# Side-chain swaps in a minibinder against an Actinomycetota monooxygenase

Target, a monooxygenase from Actinomycetota: MTDRHVKMVGPVVRGMDADLAEAVIEAVEIDNPGAQVHVDDRGGYIRVSVPQRCRLTQTSLEEALGRPFPLAQLEPSLSAFAGRMNLTDDEIVWYLDRED

Starting minibinder: PKITEKEFNKILKKLAKAAKEAKKKNPDVKEVDYSDKGFSIAVKGDEGVAQYTLLVRKGEPPSIQLAIMLDMLEQIKNFNPEVYELIMKYLEEQ

All structures and outcomes below were predicted computationally, and none was tested by experiment.

## Round 1: D33S, A50N and Q51P

Together, D33S in the binder's first strand and A50N and Q51P in its third gave a predicted gain. Ala50 had only grazed target Lys7, whereas Asn50 hydrogen-bonded to the backbone of target Met8 and Gly83 and rested against Leu96. Pro51 kept the backbone pairing with target Gly83 and traded glutamine's hydrogen bond to Arg84 for packing against both residues. Binder Glu47 gained a salt bridge to target Lys7, while position 33 stayed off the interface. No swap could be credited alone, and all three entered the template, the best design so far.

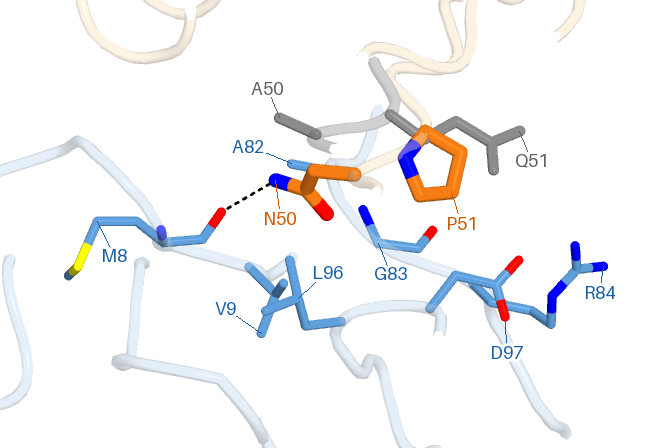
Q51P and A50N near target Met8, Gly83, Arg84 and Leu96, with old side chains in gray, new ones in orange and target residues in blue. Only one of the repeated predictions is pictured each time, with dashes for its possible hydrogen bonds; some don't hold up in repeat predictions, and the text doesn't count them.

## Round 2: Y90F

Y90F, in the binder's third helix, was computed to be neutral. Neither ring made steady contact with the target, so the hydroxyl probably mattered little. Binder Asp71 stopped packing against target Arg47 at no evident cost. The template kept Tyr90.

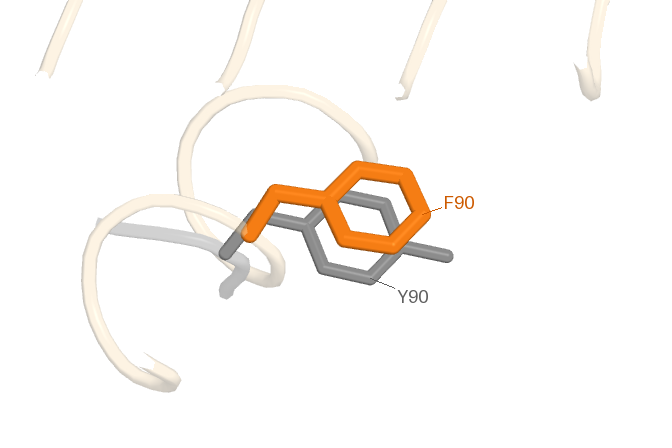
Y90F, with no target residue near enough to draw.

## Round 3: E60W

The loop swap E60W made the design less likely to bind, by the model. Glu60 had formed a salt bridge with target Arg14 and a hydrogen bond with Ser79. Tryptophan lay against target Arg14, Ser77 and Ser79 but made neither polar interaction, and the added surface apparently did not compensate. Glu60 was retained.

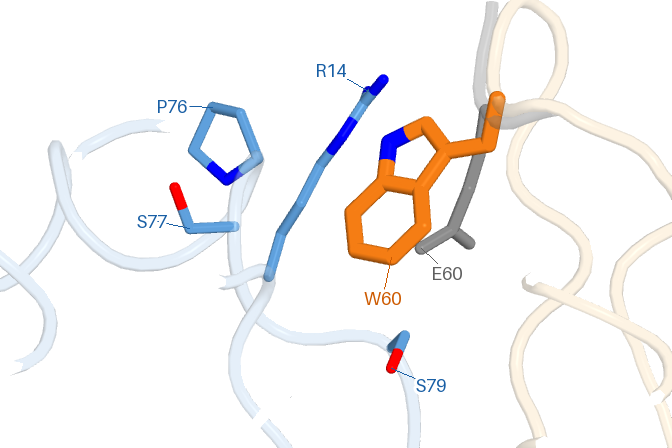
E60W beside target Arg14, Pro76, Ser77 and Ser79.

## Round 4: L54G

A large predicted loss followed L54G in the third strand, and the swap was dropped. Leucine and glycine both merely brushed target Ser79 and Ala80, but neighboring binder Leu55 lost its packing against target Leu78. Glycine is flexible and a poor strand former, so it may have loosened the strand that paired with the target.

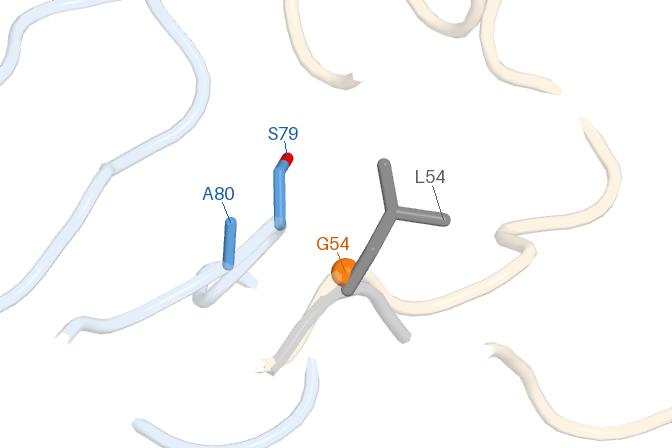
L54G next to target Ser79 and Ala80.

## Round 5: D71W

D71W, in the second helix, was computed to be strongly unfavorable. Asp71 had leaned on target Tyr45 and formed a salt bridge with Arg47. Tryptophan touched target Val12 and Arg47 but could not pair with the charge. The salt bridge from binder Glu47 and packing by binder Ile64 and Gln75 also disappeared, suggesting that the bulky ring disturbed the wider fit. The template was unchanged.

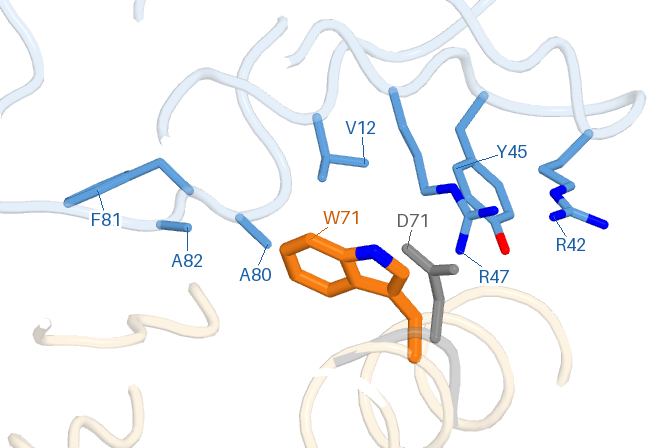
D71W among target residues including Val12, Arg42, Tyr45 and Arg47.

## Round 6: D71N

At the same position, the predicted effect of D71N was negative. Asparagine preserved the contact with target Tyr45, but the salt bridge to Arg47 became a hydrogen bond. Because the two side chains are almost the same size, the comparison suggested that the negative charge itself mattered. Asp71 stayed.

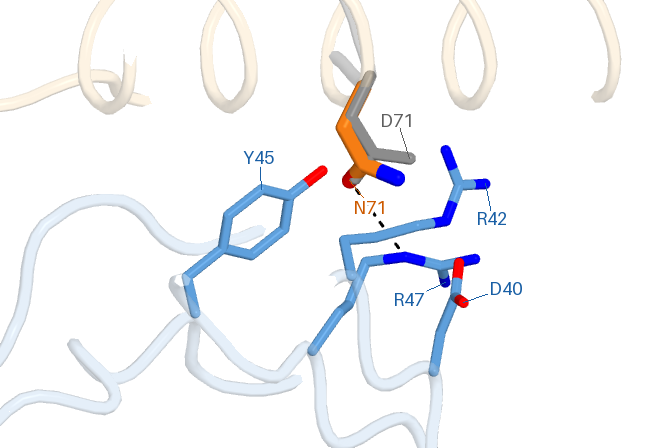
D71N with target Asp40, Arg42, Tyr45 and Arg47.

## Round 7: I87L

With I87L in the third helix, the design was more likely to bind, by the model. Neither residue had a lasting contact with the target, so the interface did not explain the result. Leucine generally suits helices better than isoleucine and may have steadied the binder's fold. Leu87 joined the template.

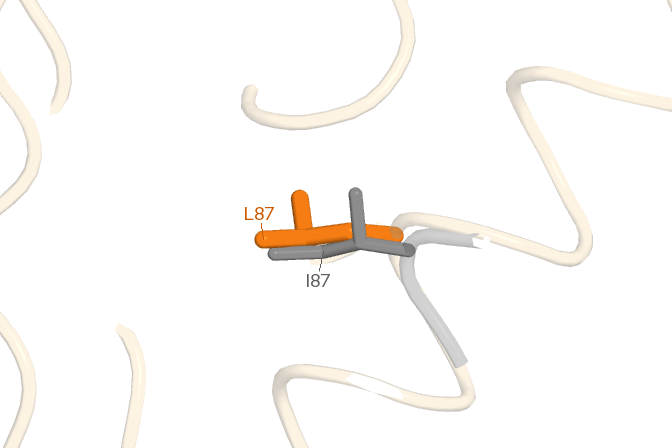
I87L, with no target residue within drawing range.

## Round 8: V49L, E60D and F79Q

Combining V49L in the third strand, E60D in a loop and F79Q in the second helix left predicted binding about the same. Val49 had paired with the backbone of target Asp97 and touched Glu99, whereas Leu49 met target Asp100. Asp60 kept the hydrogen bond to target Ser79 and made a salt bridge to Arg14, absent in the current template. Gln79 gave up phenylalanine's packing against target Val6, Lys7 and Leu96. The binder also shifted, and its Asn50 lost hydrogen bonds to the target backbone. Gains and losses may have canceled, and none of the swaps was kept.

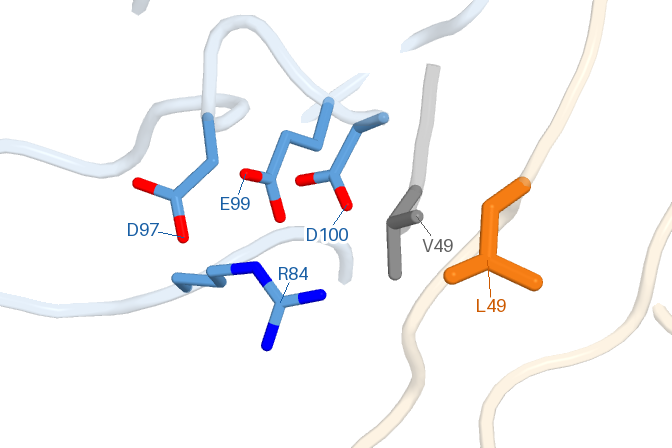
V49L near target Arg84, Asp97, Glu99 and Asp100.

## Round 9: R57I

The loop swap R57I made binding far less likely, by the model. Arg57 had hydrogen-bonded to the backbone of target Glu75 and Leu78, formed a salt bridge with Glu75 and lain against Pro76. Isoleucine, which has no polar side-chain group, touched only target Ser79. Binder Leu55 also lost its packing, so the arginine probably anchored this end of the strand. The template kept Arg57.

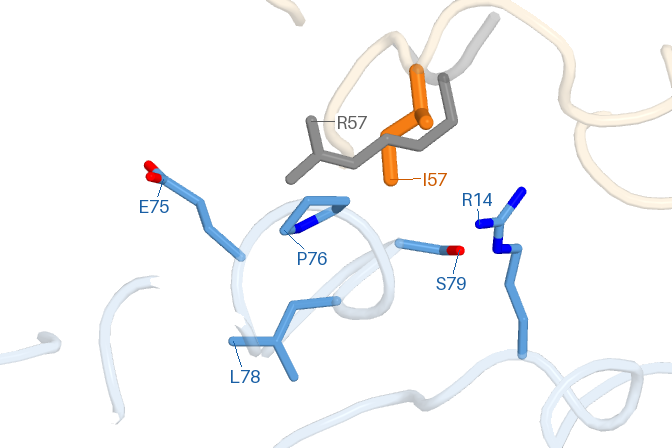
R57I with target Arg14, Glu75, Pro76, Leu78 and Ser79.

## Round 10: I68L

I68L, in the second helix, produced a predicted loss and was set aside. Both isomers sat against target Val12 and Tyr45. Elsewhere, binder Glu31 and Glu60 gained salt bridges, while binder Val49 and Gln75 lost packing. These mixed changes gave no clear explanation, although isoleucine's shape may have fitted this hydrophobic patch better.

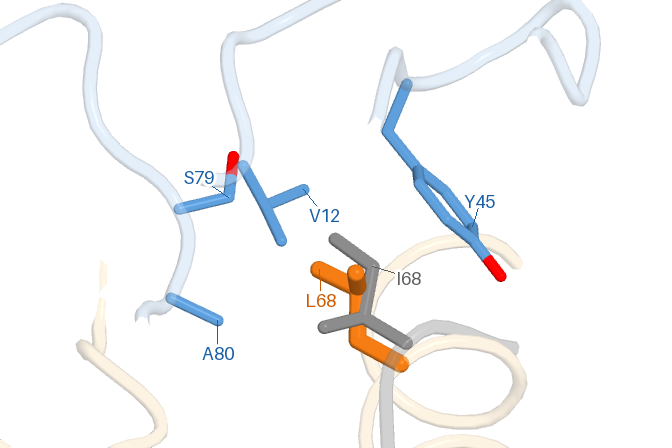
I68L facing target Val12, Tyr45, Ser79 and Ala80.

## Round 11: Q75N

The predicted effect of Q75N, also in the second helix, was negligible. Gln75 had rested on target Arg47, which the shorter asparagine scarcely reached. That contact therefore seemed to contribute little by itself. Gln75 remained in the template.

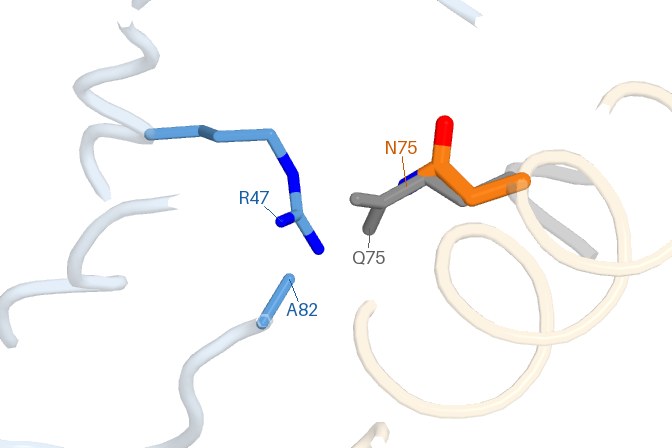
Q75N beside target Arg47 and Ala82.

## Round 12: T53G, L55I and E60R

T53G and L55I in the third strand, made with the loop swap E60R, were computed to be highly unfavorable. Gly53 kept the backbone pairing with target Phe81 but lost threonine's packing there, while Ile55 kept leucine's contacts and added target Phe81. Arg60 hydrogen-bonded to the backbone of target Pro76 and Leu78 but brought a positive charge close to Arg14, and binder Arg57 lost its bond to target Leu78. Repulsion and a looser strand were both plausible causes, but they could not be separated. The set was discarded.

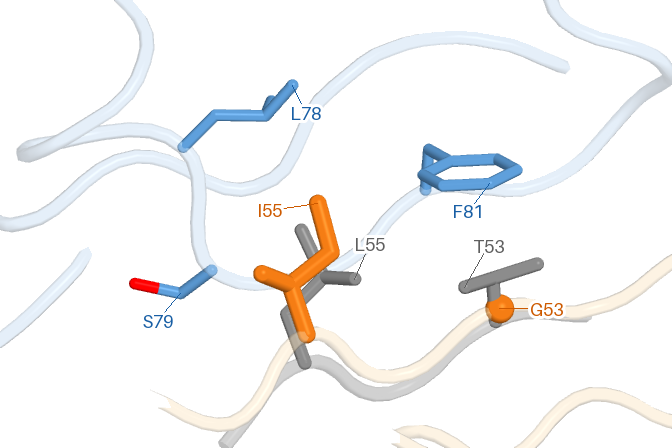
L55I and T53G along target Leu78, Ser79 and Phe81.

## Round 13: E47D, T53Q and R57L

The loop swaps E47D and R57L, with T53Q in the third strand, brought a large predicted loss. Asp47 preserved the salt bridge to target Lys7, and Gln53 preserved the contacts with target Phe81. Leu57, however, no longer held the target at all, and binder Phe79 slipped off target Leu96. Removing the arginine was the likeliest cause, given round 9, though the other swaps may have contributed. None was carried forward.

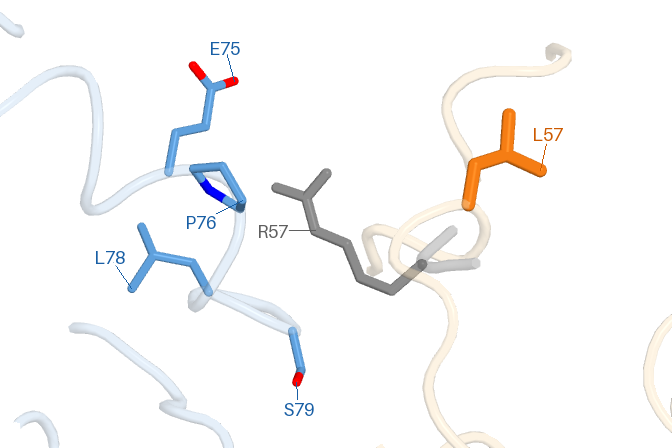
R57L near target Glu75, Pro76, Leu78 and Ser79.

## Round 14: N78K

N78K, in the second helix, left the design about as likely to bind, by the model. Asparagine had only skimmed target Val6, and lysine made similarly faint contact with target Asp3 and Val6. The new charge formed no salt bridge at this peripheral site, and the template kept Asn78.

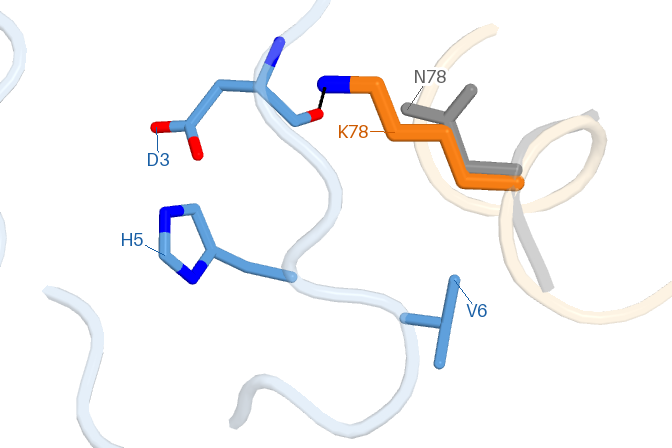
N78K with target Asp3, His5 and Val6.

## Round 15: F79V

F79V, in the second helix, was computed to be favorable. Phe79 had lain against target Val6, Lys7 and Leu96, whereas valine made no steady contact and the binder settled into a different position. Binder Glu31 gained a salt bridge to target Arg84, and binder Glu47 exchanged its salt bridge with target Lys7 for a backbone hydrogen bond. Binder Val49 moved from target Asp97 and Glu99 to Asp100.

Removing the ring may have allowed a better overall fit. A similar shift had accompanied Gln79 and its companion swaps in round 8 without a predicted gain, so the shift alone did not seem sufficient. Val79 entered the template.

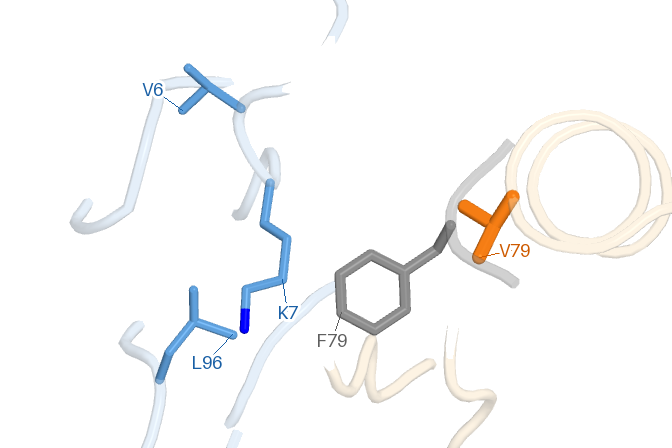
F79V near target Val6, Lys7 and Leu96.

## Round 16: L55F

In the third strand, L55F had a negative predicted effect. Like leucine, phenylalanine paired with the backbone of target Ser79 and nestled against Leu78, Ser79 and Phe81. Binder Val49 lost touch with target Asp100, but otherwise the contacts offered little explanation. The ring may have been too bulky for the site. Leu55 was retained.

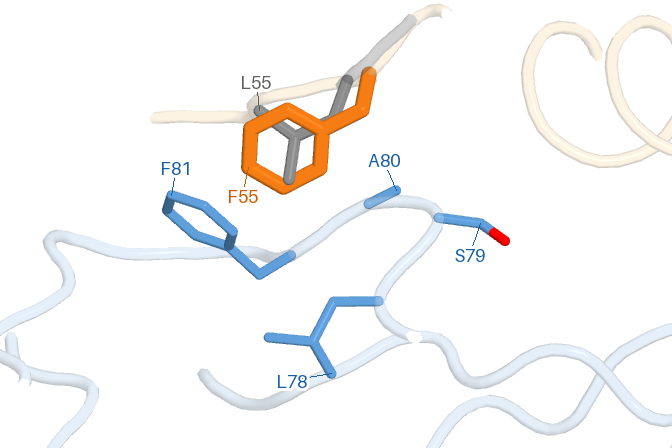
L55F against target Leu78, Ser79, Ala80 and Phe81.

## Round 17: I68A

By the model, the second-helix swap I68A made the design much less likely to bind. Alanine lost isoleucine's packing against target Val12 and hardly reached Tyr45. New contacts from binder Pro61 to target Met16 and from binder Ala67 to target Tyr45 apparently could not make up for the underfilled hydrophobic patch. The swap was not kept.

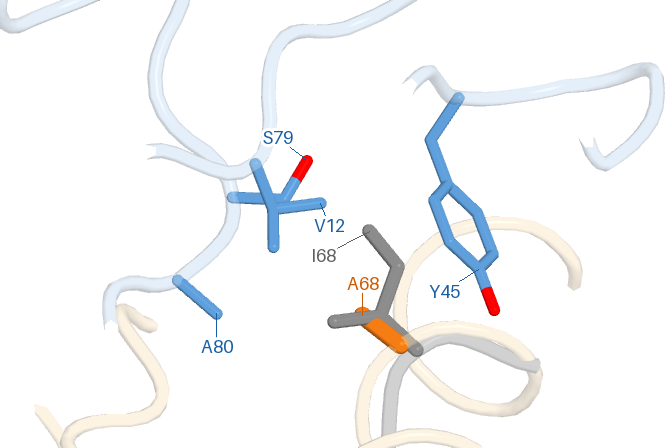
I68A opposite target Val12, Tyr45, Ser79 and Ala80.

## Round 18: I68K

The predicted effect of I68K was strongly negative. Lysine reached target Val12 and Tyr45 and added a hydrogen bond to Ser79, but it placed a charge in a largely nonpolar site, where shedding water was probably costly. Packing was also lost between binder Leu55 and target Leu78, and between binder Asp71 and target Tyr45. The template kept Ile68.

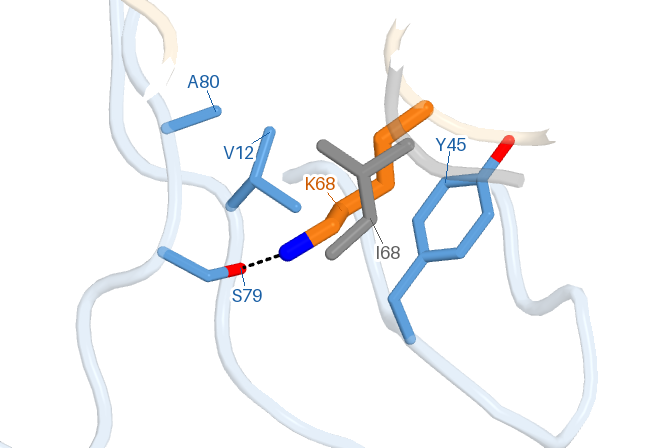
I68K among target Val12, Tyr45, Ser79 and Ala80.

## Round 19: L55I, I64V and D71L

L55I in the third strand, combined with I64V and D71L in the second helix, resulted in a large predicted loss. Ile55 reproduced leucine's contacts, and position 64 remained only marginally in touch with target Gly44. Leu71 lay against target Tyr45 and Arg47 but forfeited aspartate's salt bridges to Arg42 and Arg47. Binder Val49 and Gln75 also lost packing. The missing charge fitted rounds 5 and 6 as an explanation, although this round did not isolate it. All three swaps were dropped.

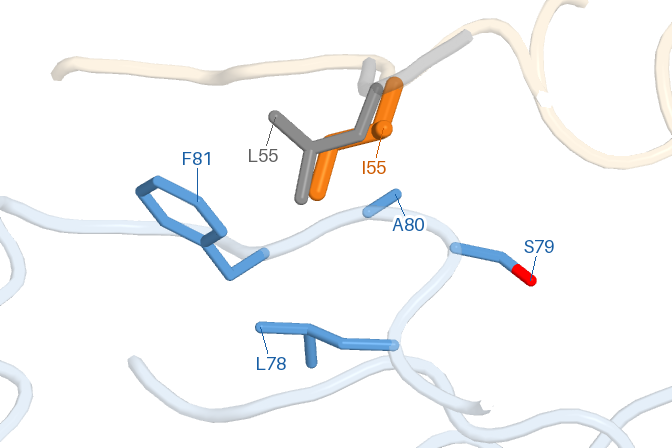
L55I beside target Leu78, Ser79, Ala80 and Phe81.

## The final design

The best design was the template from round 15, carrying D33S, A50N, Q51P, F79V and I87L. By the model, it was far more likely to bind than the starting design.

Final sequence: PKITEKEFNKILKKLAKAAKEAKKKNPDVKEVSYSDKGFSIAVKGDEGVNPYTLLVRKGEPPSIQLAIMLDMLEQIKNVNPEVYELLMKYLEEQ

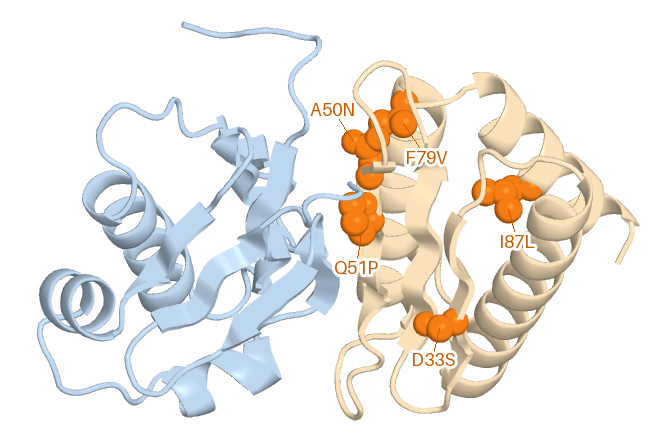
The whole final complex, with the target in pale blue, the binder in pale orange and side chains that differ from the start as orange spheres.

## What the predictions favored

The predictions favored a binder strand paired with the target's backbone, with binder Pro51, Thr53 and Leu55 bonded to target Gly83, Phe81 and Ser79, respectively. Leucine was preferred to phenylalanine at binder position 55. Glycine in this strand was computed to be strongly unfavorable, alone at position 54 and as part of a combination at position 53. Binder Asn50 and Pro51 were supported only as a group with Ser33.

Around the strand, the preferred side chains matched the local chemistry. Binder position 57 called for arginine, which could bond to the backbone of target Glu75 and Leu78 as aliphatic side chains could not. Binder position 68 called for isoleucine against target Val12 and Tyr45, with a predicted loss for leucine and large ones for alanine and lysine. Binder position 71 called for aspartate facing target Arg42 and Arg47, and binder position 60 for an acidic residue near target Arg14 and Ser79. Valine at binder position 79 and leucine at 87 were favored without steady target contact.

By these predictions, a designer should avoid removing the acids that face the target's arginines, stripping the polar group from binder position 57, shrinking or charging position 68, and adding large rings merely to increase contact.